Engineer: The target is a protein-tyrosine-phosphatase from Pseudomonadota: MPLASTRTPMRVLFICTKNRLRSPTAEQVFANWPGVETASAGVNRDADNPVSPELLEWAELILVMESRHRRKLAEKFRRQLGNKPIYSLNIPDDYAYMDPALVHVLQQRVPPYLSR

The starting minibinder is: QLNLPEEYRDPEALAAAMRAHRREHGSGALPFLYRLIGGFSAYQRARRANPAFFVRVNRLVYLND

Analyst: All structures and binding effects here are computed predictions, not measurements.

Engineer: With Leu63Ile, would the binder hold the target more firmly?

Analyst: No, less firmly than the starting template, by prediction. The binder's loop residue Leu63 has no steady target contact, and the mutant cannot be placed confidently, so contacts don't explain the loss.

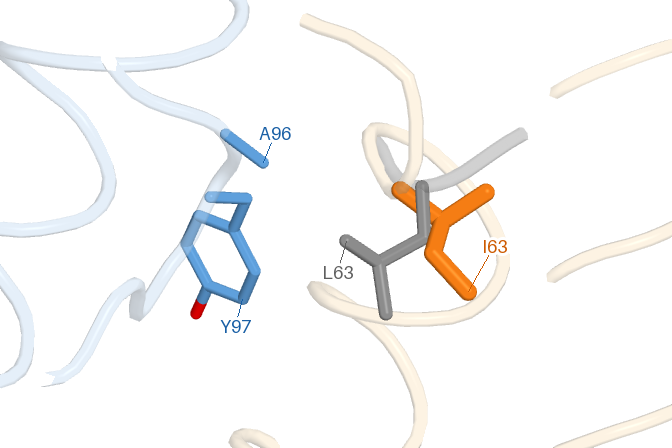
Leu63Ile overlaid on the template's pose near target Ala96 and Tyr97, with the old side chain gray, the new orange and target residues blue. Throughout, dashed lines are the polar contacts of just the one model drawn; the text follows the consensus of the predictions, so the two can differ.

Engineer: What happens to binding with Arg47Ala?

Analyst: Predicted binding gets much weaker. In helix 3, Arg47 forms a salt bridge with target Glu27, hydrogen-bonds to target Thr38 and rests against target Ala31. Alanine's methyl group cannot supply those polar bonds, which may be why no reliable pose emerges.

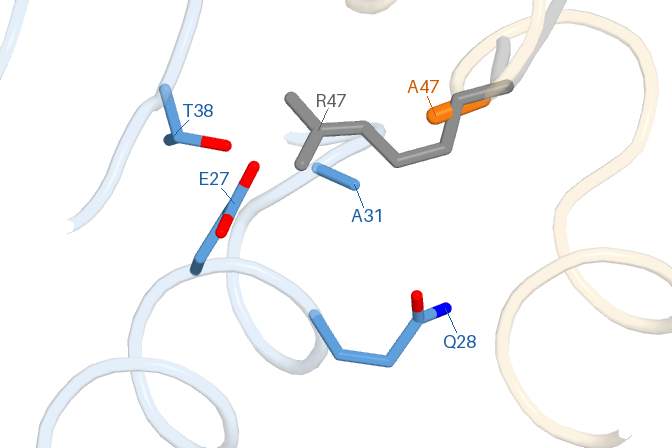
Arg47Ala with target Glu27, Gln28, Ala31 and Thr38.

Engineer: How would Arg22Tyr + Arg47Ile + Arg48Trp change the interaction?

Analyst: It is predicted to weaken it, leaving the pose uncertain. The replacements remove salt bridges to target Asp48 and Glu27, from Arg22 in helix 1 and Arg47 respectively, plus Arg48's hydrogen bonds to the target backbone. Their costs cannot be separated.

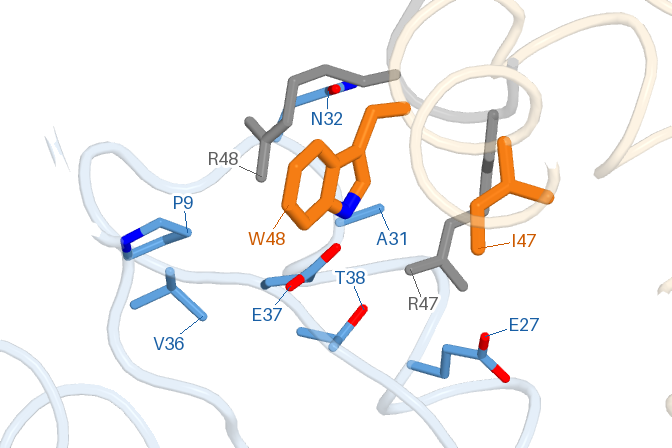
Arg47Ile + Arg48Trp overlaid on the template's pose near target Glu27, Ala31, Val36 and Thr38.

Engineer: Would Pro31Arg give a firmer hold?

Analyst: No, a looser one is expected. Pro31, in helix 2, lies against target Asn49. Its compact, rigid ring may suit that spot better than a long charged chain, though the mutant has no dependable pose to confirm this.

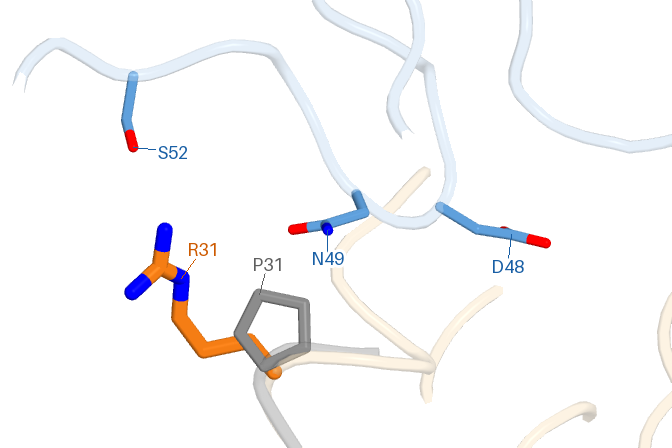
Pro31Arg overlaid on the template's pose near target Asp48, Asn49 and Ser52.

Engineer: What if we go with Arg47Lys + Tyr62Gln + Leu63Lys?

Analyst: Predicted binding is roughly unchanged, so the template stays. The binder shifts: Lys47 keeps only a bond to the target's Thr38 backbone, and Lys63 makes no lasting contact. Position 62, in helix 4, trades target Arg20, Pro24 and Tyr97 for Gln28 and Met98. New contacts may offset the lost ones.

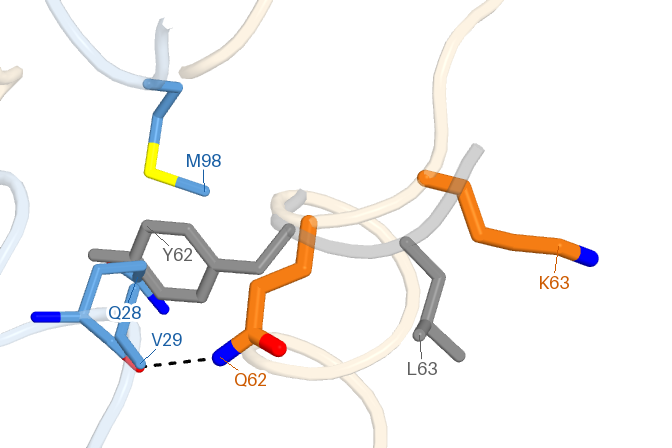
Tyr62Gln + Leu63Lys in the mutant's pose, with target Gln28, Val29 and Met98.

Engineer: How would Glu6Ala + Ser41Glu + Asp65Gln affect the interaction?

Analyst: It would strengthen it greatly in the model, and this mutant becomes the template. Unlike the aspartate, the binder's terminal Gln65 leans on target Arg20 and hydrogen-bonds to its backbone. Position 6 stays out of contact, while Glu41 approaches the like-charged target Glu37. Gln65 is a plausible contributor, but all three change together.

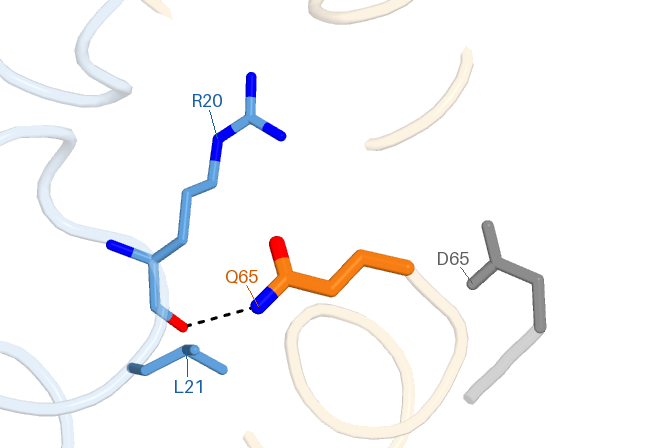
Asp65Gln in the mutant's pose, with target Arg20 and Leu21.

Engineer: Would the binder grip more tightly with Arg47Gly + Leu63Lys?

Analyst: No, its computed grip is far weaker. Glycine gives up the bonds to target Glu27 and Thr38, and in a shifted pose its backbone meets target His104. Lys63 loses the contact that Leu63 makes with target Tyr97 in this template.

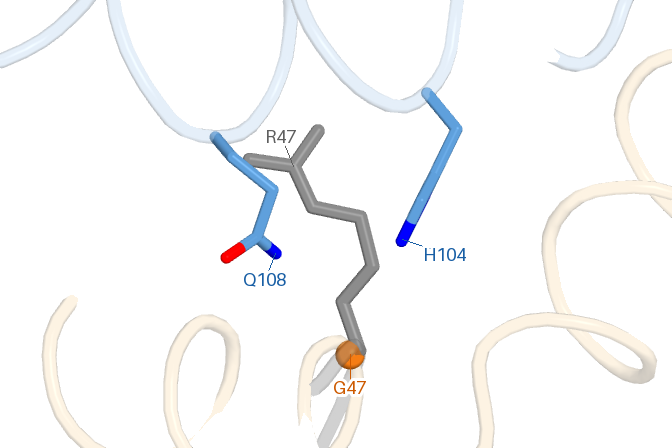
Arg47Gly in the mutant's pose, with target His104 and Gln108.

Engineer: What does Ser27Arg + Asn58Val do to binding?

Analyst: Modelled binding falls sharply. Loop position 27 still touches target Asp46, but valine in helix 4 cannot reproduce Asn58's hydrogen bond to target Gln28 and only grazes target Tyr97. The binder also moves, losing backbone bonds to target Ala47 and Asp48.

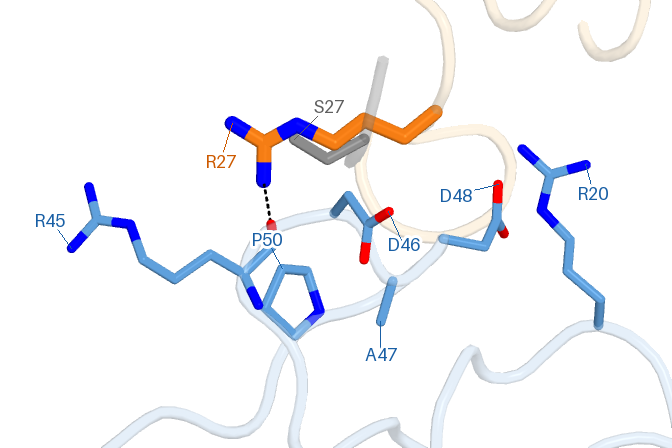
Ser27Arg with target Arg20, Arg45, Asp46 and Asp48.

Engineer: How would Ser27Leu + Leu30Lys + Phe40Val alter the interaction?

Analyst: Hardly at all, by prediction, so the template stays. Lys30, in helix 2, adds a salt bridge to target Glu27. However, Leu27 leaves target Asp46, and the smaller Val40 in helix 3 keeps target Trp58 but loses Ala39. Gains and losses may cancel.

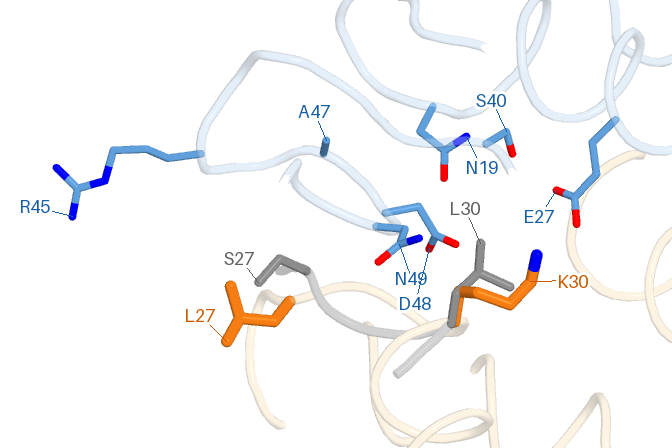
Ser27Leu + Leu30Lys with target Glu27, Ala47, Asp48 and Asn49.

Engineer: Would Gly26Asp + Asn58Ser hold on more firmly?

Analyst: No, less firmly in the model. The binder's loop residue Gly26 brushes target Arg20 and Asp46, whereas aspartate finds no steady partner. Ser58 loses the hydrogen bond to target Gln28 and most contact with target Tyr97, perhaps because it is too short.

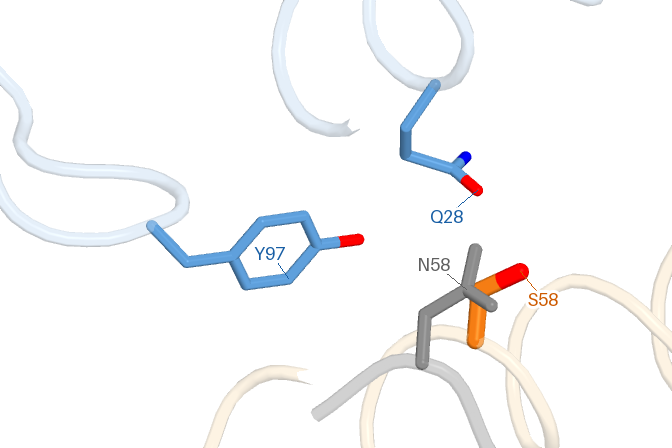
Asn58Ser with target Gln28 and Tyr97.

Engineer: What happens with Arg48Leu?

Analyst: Binding is predicted to get much weaker. In this template, Arg48 of helix 3 forms a salt bridge with target Glu37. Leucine is uncharged and scarcely reaches that residue, so the lost charge pair is the likely cause.

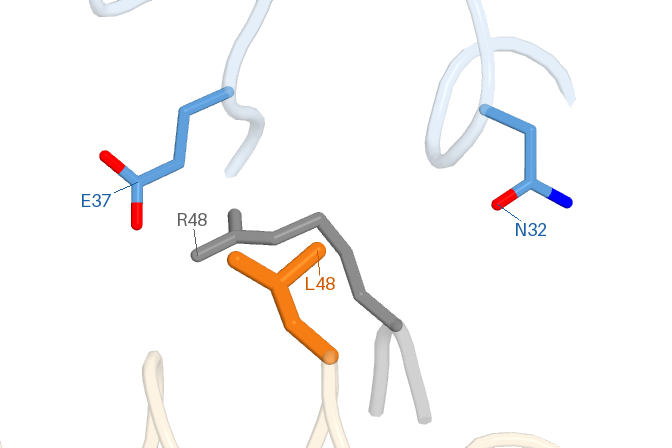
Arg48Leu with target Asn32 and Glu37.

Engineer: How would Gln65Glu change the interaction?

Analyst: It is expected to weaken it. Glutamate gains a salt bridge with target Arg20 but loses glutamine's packing and backbone hydrogen bond there. An amide can donate a hydrogen bond and a carboxylate cannot, which may matter more here than opposite charge.

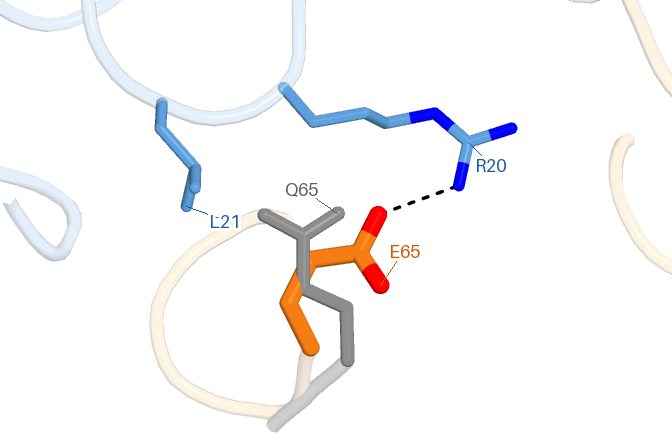
Gln65Glu with target Arg20 and Leu21.

Engineer: Would Arg47Lys alone make the hold firmer?

Analyst: Yes, the predicted hold is firmer, and this becomes the template. Lysine packs less against the target but keeps the salt bridge to its Glu27 and the hydrogen bonds to its Thr38. The binder's Tyr43 also regains a hydrogen bond to that glutamate, possibly because the slimmer lysine leaves room.

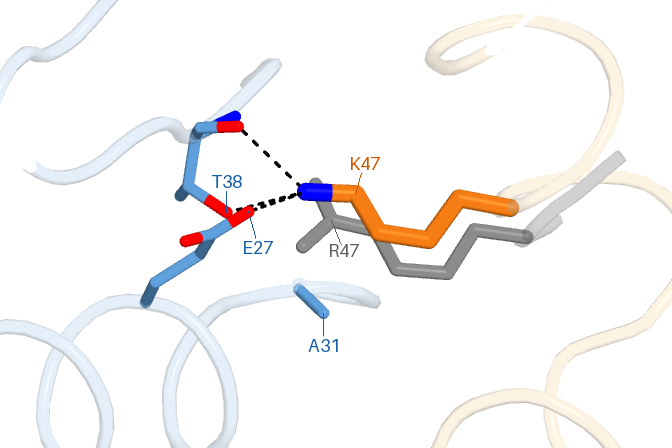
Arg47Lys with target Glu27, Ala31 and Thr38.

Engineer: What happens to binding if we choose Leu63Pro?

Analyst: Computed binding gets weaker. Position 63 loses its contact with target Tyr97, and the binder's Gln65 lets go of target Arg20. Proline's restricted backbone may steer the tail away.

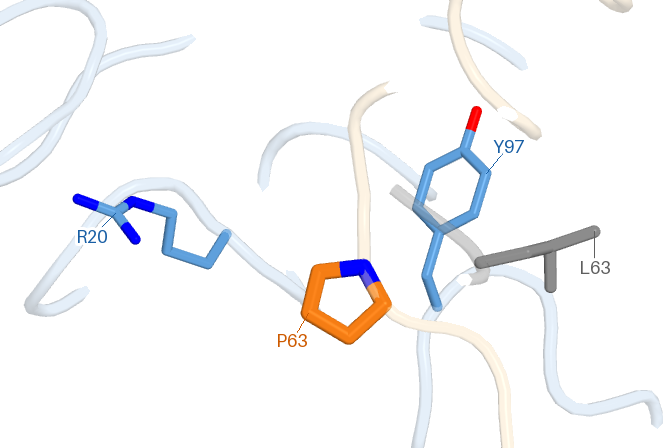
Leu63Pro with target Arg20 and Tyr97.

Engineer: How would Leu30Arg + Val55Glu affect the interaction?

Analyst: It is predicted to strengthen it, and both replacements join the template. Arg30 keeps leucine's contacts with target Asp48 and Asn49 while adding a salt bridge to target Glu27. In helix 4, Glu55 settles against target Gln28, which valine only skims. Either longer side chain could be responsible.

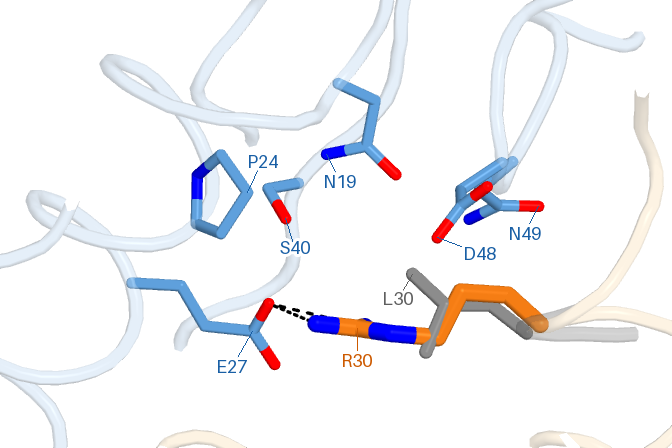
Leu30Arg with target Glu27, Asp48 and Asn49.

Engineer: Would Arg22Lys + Gln44Asn tighten the hold?

Analyst: No, the modelled hold is far looser. Lys22 loses the salt bridge to target Asp48 yet stays near the positive target Arg20. Asn44, in helix 3, still touches target Glu37 but loses the bond to the target's Thr38 backbone. Both side chains are shorter, suggesting that reach matters.

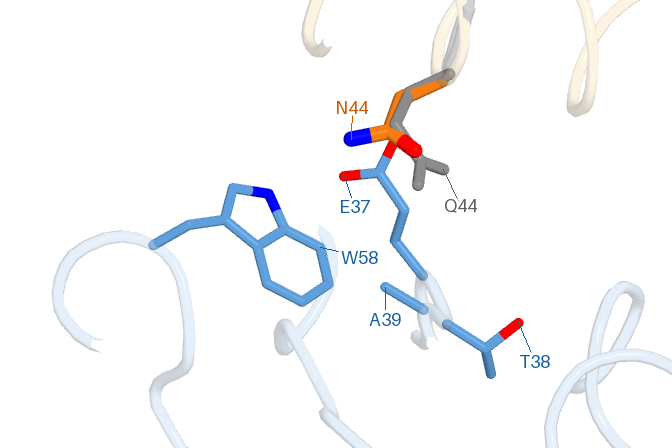
Gln44Asn with target Glu37, Thr38, Ala39 and Trp58.

Engineer: What does Tyr43Trp do to binding?

Analyst: Nothing much, by prediction, so the template stays. Tyr43, in helix 3, now only brushes target Glu27, and the larger ring adds just a glancing contact with target Thr38.

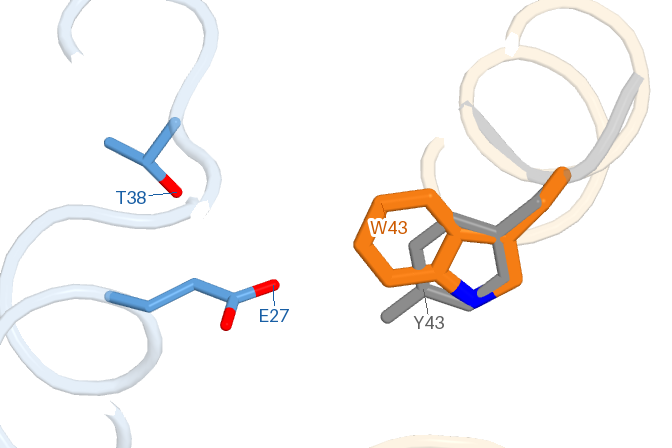
Tyr43Trp with target Glu27 and Thr38.

Engineer: Which design ranks best overall?

Analyst: The one carrying Glu6Ala + Leu30Arg + Ser41Glu + Arg47Lys + Val55Glu + Asp65Gln, with a confidently modelled interface and far better predicted binding than the start: QLNLPAEYRDPEALAAAMRAHRREHGSGARPFLYRLIGGFEAYQRAKRANPAFFERVNRLVYLNQ

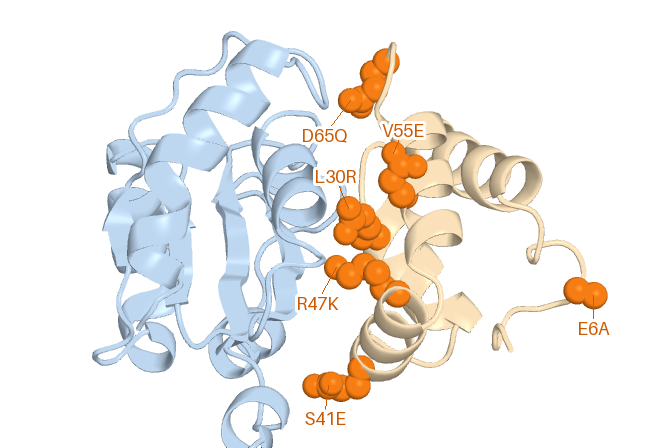
The final complex, with the target pale blue, the binder pale orange and side chains that differ from the start as orange spheres.

Engineer: What does this target want from a binder?

Analyst: The predictions favor positive side chains facing its acidic residues: binder Arg30 and Lys47 at target Glu27, binder Arg48 at target Glu37, and binder Arg22 at target Asp48. They also favor amides with enough reach to hydrogen-bond, with binder Gln44, Asn58 and Gln65 meeting target Thr38, Gln28 and Arg20 respectively.

Binder residues 28 to 30 pair backbones with target Ala47 and Asp48, and proline is preferred to arginine at binder position 31. The binder's Phe40 and Tyr62 provide aromatic packing, though each is replaced without net predicted loss in a combined mutant.

The predictions argue against removing the charge at binder positions 47 or 48, swapping Leu63 for isoleucine or proline, or making position 65 acidic. Shorter side chains at 22, 44 and 58 also look unfavorable, although that evidence comes only from combined replacements.